# A nanobody against an EthD domain protein

The surface this nanobody covers lies where helices meet β-strands on an EthD domain-containing protein from Monosporascus. It is largely hydrophobic, with acidic side chains at one edge. Nothing here rests on binding measurements: all structures and effects are predicted.

Target sequence: MPATLVLAYPRGSNLDLTYYIDKHLPIALPALTRAGLVSWRVSKAAPGRDGQPASHEVFVFFEFEGVEQIARIAAPENAKANKDASEDLPNYSRLPPISWVVEETASAKLWTDVADCPRTGKEGRGRG

Starting nanobody: QVQLVESGGGLVQPGGSLRLSCAASGSGLGFLLMGWYRQAPGEQRESVASMFINGLTKYADSVKGRFTISRDNAKNTVALQMNSLKPEDTAVYYCHAINSLRFPFKEYWGQGTQVTVSS

Here is the predicted structure of the unmutated complex.
Amino acid sequence: MPATLVLAYPRGSNLDLTYYIDKHLPIALPALTRAGLVSWRVSKAAPGRDGQPASHEVFVFFEFEGVEQIARIAAPENAKANKDASEDLPNYSRLPPISWVVEETASAKLWTDVADCPRTGKEGRGRG
Amino acid sequence: QVQLVESGGGLVQPGGSLRLSCAASGSGLGFLLMGWYRQAPGEQRESVASMFINGLTKYADSVKGRFTISRDNAKNTVALQMNSLKPEDTAVYYCHAINSLRFPFKEYWGQGTQVTVSS
């Protein structure tokens, strides 16, 4: 079952996005890749309700084939990369992230092109 | 901060059974993985049994069919039922956990409990 490691950096982190993407990810990705990373996304939070600052400012999503692969991040072969990533934190954030491991229980691919119209559609998955 | 405390070790005859227990205490007890390692004198520490947050279990080939890992989430406890014990199962058994609330993940180890299988 596909699983995601979700990181959320709280308000007050003042996360340096340019550094994170250009410098930090190259330090962190080797351990994630050895564990079986499929894809990643970095997202900025929109303002909270009523225009208040959001409780977390940046979200990072690391997609894996399952929780077993996520657990491999802690494997001894990744010890140096994990140590280097941990020590790099002060260079891009004032606060550590909170993390979650979530499993995909349902998903759908919405409309694709003409194939999803009420006609002879093809491979379209948006109707799933 | 998480602390792991093992119990249930001891001396047992070949063919006997023991049940190890590991209680986790502390704040924020959400574990990606809880399990058991063992180390015999002069050998490397090896994984024995693991249970992932989704209930998936894994066992070392040498213990499959004899050992069963189980979890009590209400008490934050993981147990290892060891049946049909053999002299080669003699080792110090360590509780191991990976906490998923922080990244990089934090590993925790118990102090170990001795299991001795001997006539």
């Amino acid at each position: 079952m596909p699983a995601t490691l979700v990181l959320a950096y709280p308000r007050g982190s003042n996360l340096d996005l340019t550094y994170y993407i250009d410098k930090h990810l190259p330090i962190a990705l080797p351990a994630l890749t050895r564990a079986g990373l499929v894809s990643w996304r970095v997202s900025k939070a929109a303002p909270g309700r009523d225009g208040q600052p959001a409780s977390h400012e940046v979200f990072v999503f690391f997609e894996f084939e399952g929780v077993e692969q996520i657990a491999r991040i802690a494997a001894p072969e990744n010890a140096k990369a994990n140590k280097d990533a941990s020590e790099d934190l002060p260079n891009y954030s004032r606060l550590p992230p909170i993390s979650w491991v979530v499993e995909e229980t349902a998903s759908a691919k919405l409309w694709t092109d003409v194939a999803d119209c009420p006609r002879t559609g093809k491979e379209g998955r948006g109707r799933g | 901060q998480v602390q792991l405390v093992e119990s249930g070790g001891g001396l047992v005859q070949p063919g006997g059974s023991l049940r190890l227990s590991c209680a986790a205490s502390g704040s924020g007890l959400g574990f990606l993985l809880m399990g058991w390692y063992r180390q015999a004198p002069g050998e490397q520490r090896e994984s024995v049994a693991s249970m992932f947050i989704n209930g998936l279990t894994k066992y070392a080939d040498s213990v499959k069919g004899r050992f069963t890992i189980s979890r009590d989430n209400a008490k934050n406890t993981v147990a290892l039922q060891m049946n049909s014990l053999k002299p080669e199962d003699t080792a110090v058994y360590y509780c191991h956990a990976i906490n998923s609330l922080r990244f990089p993940f934090k590993e925790y180890w118990g102090q170990g409990t001795q299991v001795t299988v001997s006539s």

Numbering runs sequentially along each chain, without an antibody scheme. Initially, the binder's Leu32, in CDR1, rests on target Ile70, Ala71 and Val101. CDR2 faces target Val67, Glu68 and Glu103, while CDR3 runs past target Ser99 and covers Leu5, Leu7 and Ile73.

Mutations are always in the binder. Each variant is compared with the baseline, the best design so far.

## Phe52Leu + Leu101Lys + Glu107Gln

Phe52Leu + Leu101Lys + Glu107Gln seems, in the prediction, to help binding. In CDR3, Glu107 only grazes target Ala74, whereas Gln107 packs against it and hydrogen-bonds to its backbone, plausibly because an amide can donate where a carboxylate cannot. Leu52, in CDR2, keeps target Val67 and Glu68 but loses Ala71. Lys101 preserves the main-chain bond to target Ser99. No mutation can be credited alone, and all three enter the baseline.

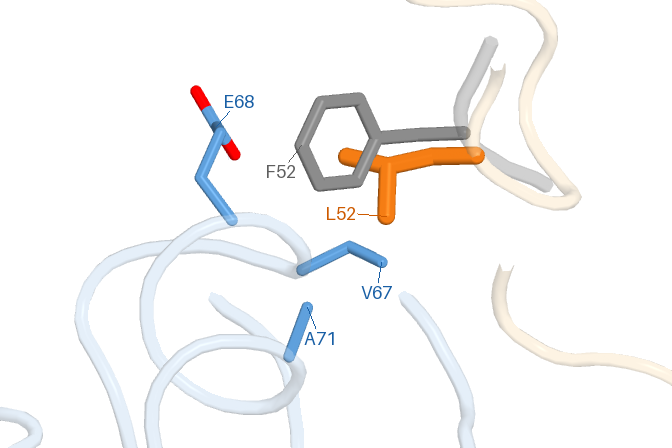
Phe52Leu beside target Val67, Glu68 and Ala71, with the old side chain gray, the new one orange and target residues blue. Here and below, any dashes link polar atoms that lie close in one sampled model; the discussion ignores those that don't recur across predictions.

## Leu52Phe + Ser100Pro + Phe103Leu

The computed effect of Leu52Phe + Ser100Pro + Phe103Leu on binding is favorable. Phe52 regains target Ala71. Pro100 retains the backbone bond to target Ser99 and adds packing on Val101, and its ring may stiffen CDR3. The smaller Leu103 gives up target Leu5 and Ile73 but keeps Leu7, while the binder's Phe105 gains target Ala74. All three carry forward.

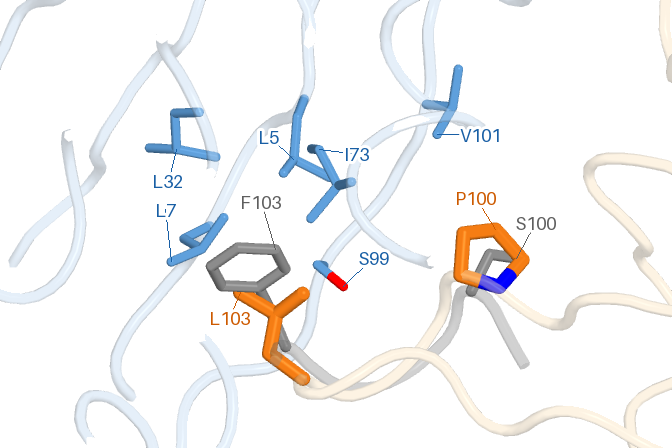
Phe103Leu and Ser100Pro near target Leu5, Leu7, Ile73, Ser99 and Val101.

## Lys58Leu + Lys101Leu + Arg102Phe

Should the binder carry Lys58Leu + Lys101Leu + Arg102Phe, its predicted affinity falls sharply. In the baseline, Lys58 forms a salt bridge with target Glu68, Lys101 lies against target Ile98, and Arg102 bonds to the backbone of target Pro97. The variant has no reliable placement. Removing three positive charges, including the partner of Glu68, is a plausible cause.

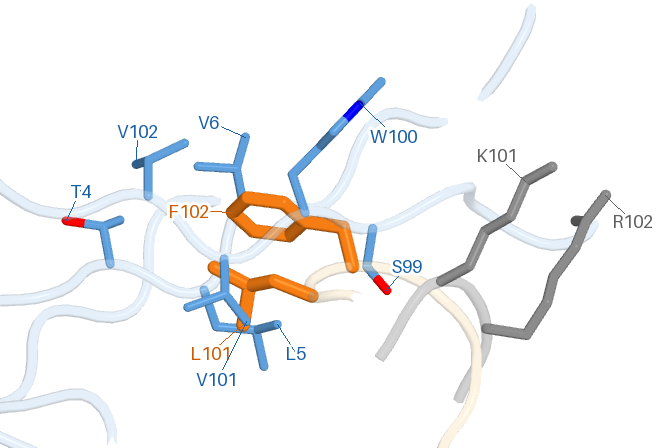
Arg102Phe and Lys101Leu, laid onto the earlier design's pose, near target Leu5, Ser99, Trp100 and Val101.

## Ile53Val + Arg102Thr + Leu103Tyr

Ile53Val + Arg102Thr + Leu103Tyr looks likely to weaken predicted binding. Position 53 has no consistent contact either way. Thr102 trades the bond to target Pro97 for a backbone bond to Ser99, and Tyr103 reaches target Leu5 and Ile73 as well as Leu7. However, Pro100 loses target Val101 and Phe105 loses Ala74, suggesting that the loop sits less snugly. The baseline stays.

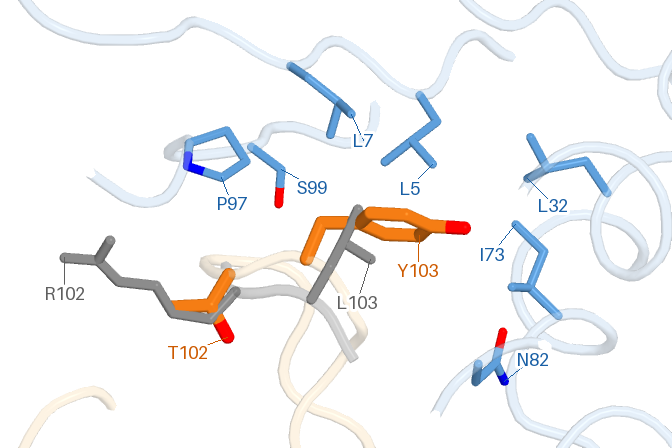
Leu103Tyr and Arg102Thr near target Leu5, Leu7, Ile73, Pro97 and Ser99.

## Asn54Leu + Phe105Trp

For Asn54Leu + Phe105Trp, the modelled effect on binding is strongly unfavorable. Leucine cannot reproduce the hydrogen bond from Asn54 to target Glu103. Tryptophan may be too large for the space Phe105 fills among target Leu5, Ile70, Ile73 and Ala74. With no dependable pose, both explanations remain inferences.

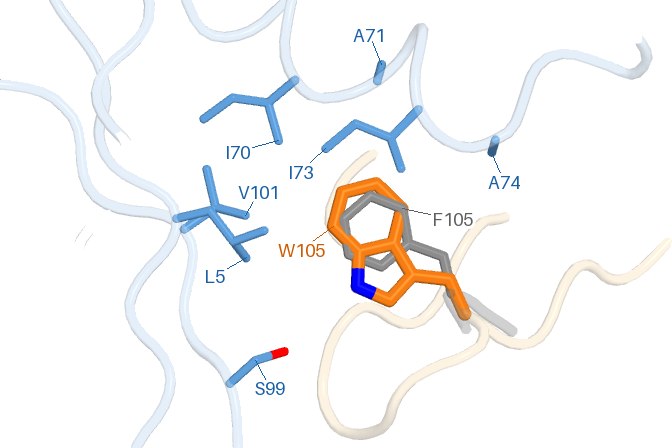
Phe105Trp among target Leu5, Ile70, Ile73 and Ala74.

## Leu32Tyr + Pro100Leu + Arg102Tyr

With Leu32Tyr + Pro100Leu + Arg102Tyr, affinity is expected to drop steeply. Leu32 and Pro100 both touch target Val101 in the baseline, so enlarging them together could crowd that spot. The arginine that bonds to target Pro97 is also gone, and the variant's position on the target is uncertain.

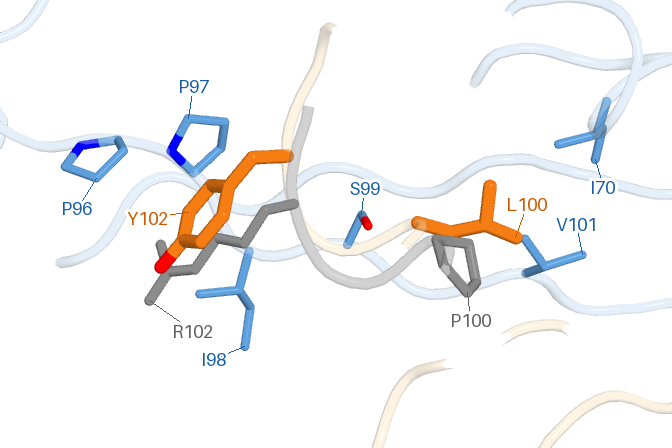
Arg102Tyr and Pro100Leu near target Pro97, Ile98, Ser99 and Val101.

## Asn54Arg + Pro100Leu

Asn54Arg + Pro100Leu appears to hurt predicted binding badly. Arginine might complement target Glu103 in charge, but it is much longer than the asparagine bonded there. Leu100 also gives up proline's constraint beside target Ser99 and Val101. No convincing pose emerges, and either mutation could be responsible.

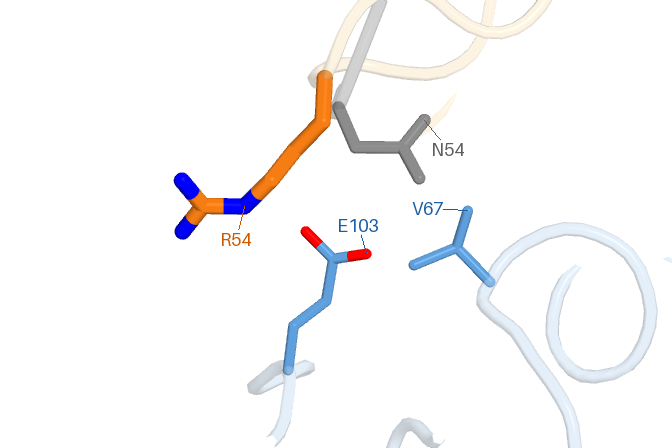
Asn54Arg, laid onto the earlier design's pose, beside target Val67 and Glu103.

## Leu32Asn + Leu33Ser + Lys101Ser

The prediction rates Leu32Asn + Leu33Ser + Lys101Ser as very unfavorable for binding. Asn32 merely brushes target Ile70, Ala71 and Val101, where leucine packs. Position 33 remains marginal to target Ala71. Ser101 keeps the backbone bonds to target Ser99 but loses Ile98. Those bonds apparently cannot make up for the lost nonpolar contact.

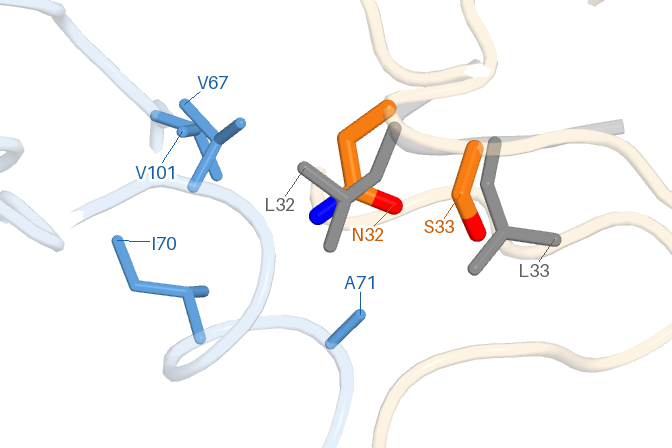
Leu32Asn and Leu33Ser near target Val67, Ile70, Ala71 and Val101.

## Gly28Ile + Lys58Arg

If the binder takes on Gly28Ile + Lys58Arg, its computed affinity rises. Arg58 maintains both the packing and the salt bridge with target Glu68, and the binder's Asn54 gains contact with target Val67. The broad guanidinium group may seat CDR2 better. Position 28, in CDR1, makes no lasting contact before or after, so contacts cannot explain any contribution from it. Both mutations join the baseline.

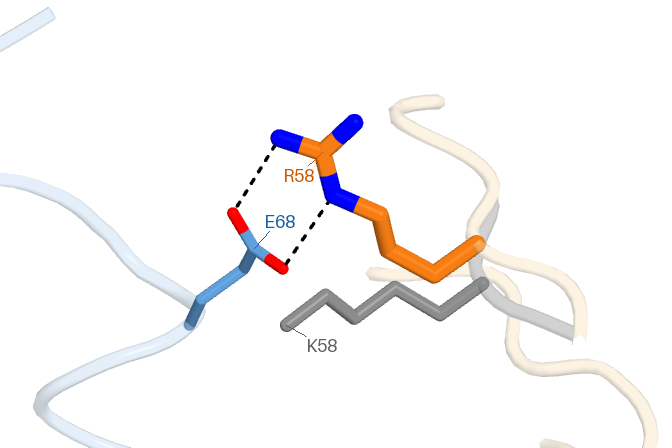
Lys58Arg beside target Glu68.

## Leu56Ser + Arg58Tyr + Phe105Tyr

Leu56Ser + Arg58Tyr + Phe105Tyr seems to damage modelled binding severely. Leu56 and Arg58 both rest against target Glu68, but serine has less reach and tyrosine has no charge. Tyr105 adds a hydroxyl to a ring with nonpolar neighbors. The variant cannot be placed with confidence.

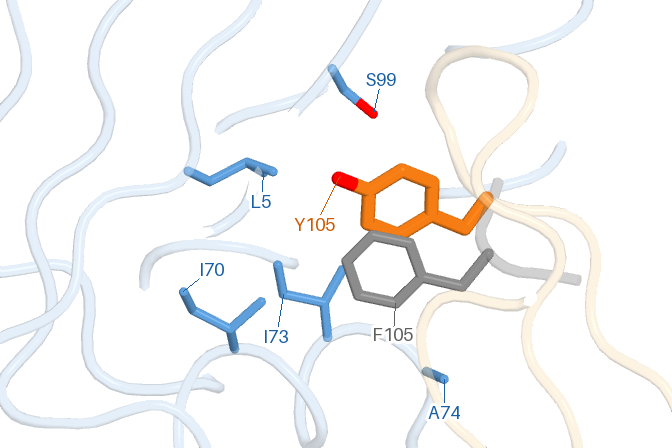
Phe105Tyr near target Leu5, Ile70, Ile73 and Ala74.

## Ile53Ser + Lys101Arg + Phe105Tyr

The expected effect of Ile53Ser + Lys101Arg + Phe105Tyr on binding is heavily unfavorable, and the pose is again unresolved. Ile53 only skims target Val67, and arginine preserves the charge of Lys101 beside target Ile98. The recurrence of Tyr105 suggests that the hydrophobic patch tolerates its hydroxyl poorly, though it is never tested alone.

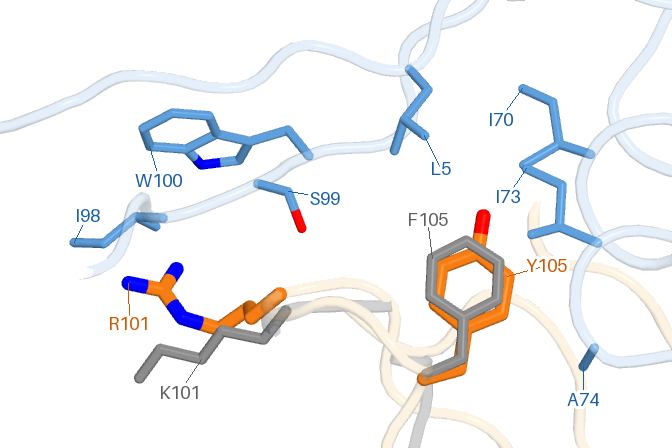
Phe105Tyr and Lys101Arg near target Leu5, Ile70, Ile73, Ile98 and Ser99.

## Phe52Trp + Lys101Val

Given Phe52Trp + Lys101Val, the binder's predicted affinity declines greatly. Both phenylalanine and leucine fit against target Val67 and Glu68, but tryptophan may exceed the available room. Valine is shorter than the lysine on target Ile98 and branches near a backbone that bonds to Ser99. No trustworthy pose is available to distinguish these possibilities.

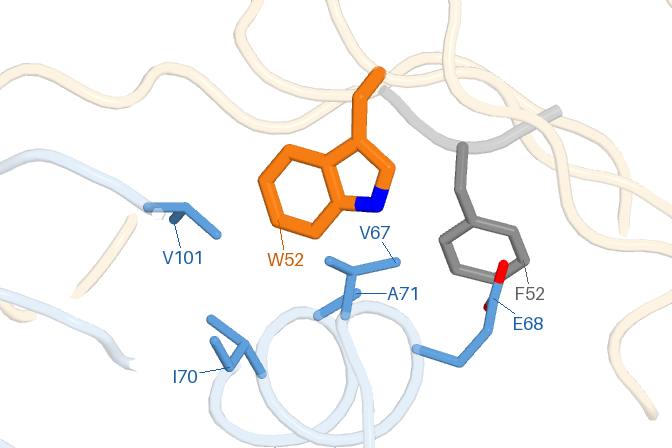
Phe52Trp near target Val67, Glu68, Ile70 and Ala71.

## Leu32His + Leu103Ile

Leu32His + Leu103Ile looks very harmful to computed binding, leaving no well-defined pose. Histidine brings a polar ring to the position facing target Ile70, Ala71 and Val101. Like the asparagine and tyrosine variants, this suggests a preference for leucine there. Isoleucine's different branching might also disturb the contact with target Leu7.

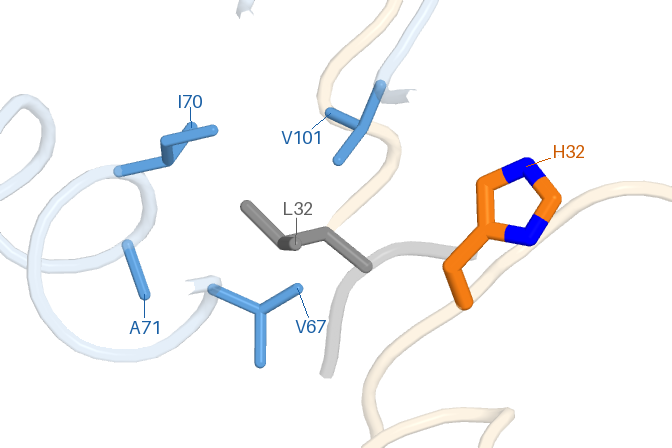
Leu32His, laid onto the earlier design's pose, near target Val67, Ile70, Ala71 and Val101.

## Arg58Lys + Lys101Leu + Leu103Phe

Arg58Lys + Lys101Leu + Leu103Phe registers as a large loss in predicted binding. The replaced residues contact target Glu68, Ile98 and Leu7, respectively. All three replacements occur in the starting nanobody, yet here they yield no reliable pose. The contacts do not explain this; their suitability may depend on other changes, such as Pro100.

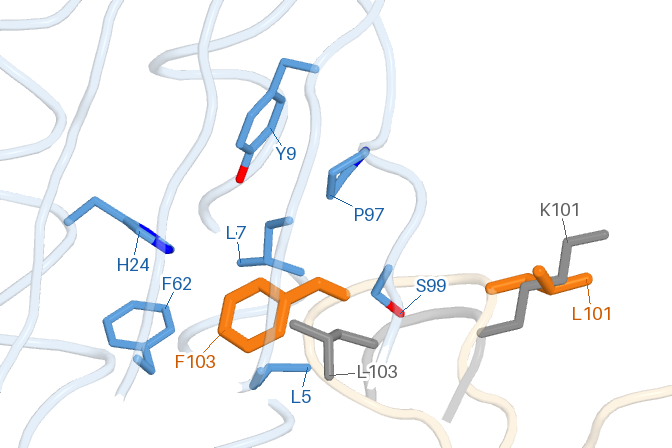
Leu103Phe and Lys101Leu near target Leu5, Leu7, Pro97 and Ser99.

## Phe52Lys + Leu56Asn + Pro104Gln

Should Phe52Lys + Leu56Asn + Pro104Gln be introduced, affinity is predicted to fall a long way. Phe52 and Leu56 supply nonpolar packing around target Val67 and Glu68, which polar replacements probably weaken. Pro104 hardly reaches target Asn82 and Ser86 but may shape CDR3. The variant's placement is unclear.

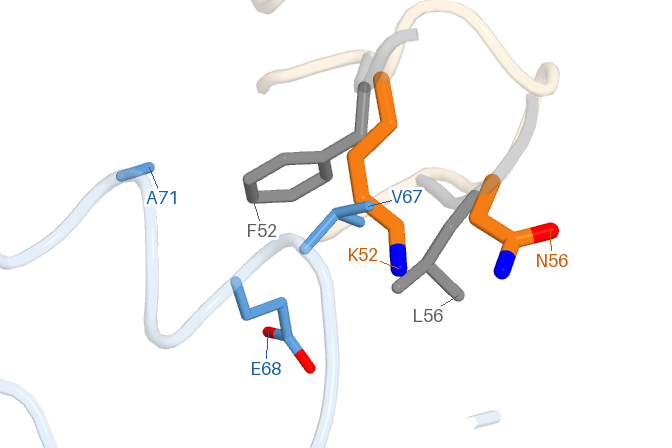
Phe52Lys and Leu56Asn, laid onto the earlier design's pose, near target Val67, Glu68 and Ala71.

## What the target wants from a binder

The best design is the baseline reached with Gly28Ile + Lys58Arg. Relative to the start, it carries Gly28Ile + Lys58Arg + Ser100Pro + Leu101Lys + Phe103Leu + Glu107Gln. It is predicted to bind far better, with a confidently modelled interface.

Final nanobody: QVQLVESGGGLVQPGGSLRLSCAASGSILGFLLMGWYRQAPGEQRESVASMFINGLTRYADSVKGRFTISRDNAKNTVALQMNSLKPEDTAVYYCHAINPKRLPFKQYWGQGTQVTVSS

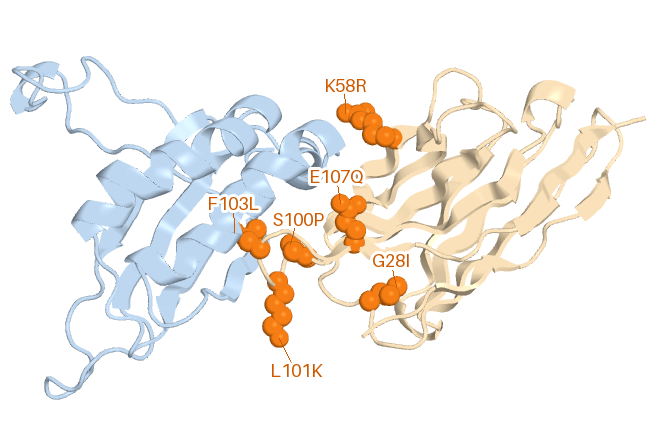
The final complex, with the target pale blue, the binder pale orange and side chains that differ from the start as orange spheres.

The predictions favor moderately sized nonpolar side chains over the hydrophobic surface: binder Leu32 on target Ile70, Ala71 and Val101, Phe52 on Val67, Leu103 on Leu7, and Phe105 among Leu5, Ile70, Ile73 and Ala74. Along the strand, they favor binder Pro100 and Lys101, whose backbones bond to target Ser99 while their side chains cover Val101 and Ile98.

Polar partners are favored at the edges. Binder Arg58, supported by Leu56, pairs with target Glu68, Asn54 bonds to target Glu103, and Gln107 bonds to the backbone of target Ala74.

Because mutations always come in groups, individual preferences remain inferences. Taken together, the predictions argue against polar groups at binder positions 32, 52, 56 and 105, tryptophan at 52 or 105, replacing Asn54, Pro100 or Lys101, and removing the positive charge at 58.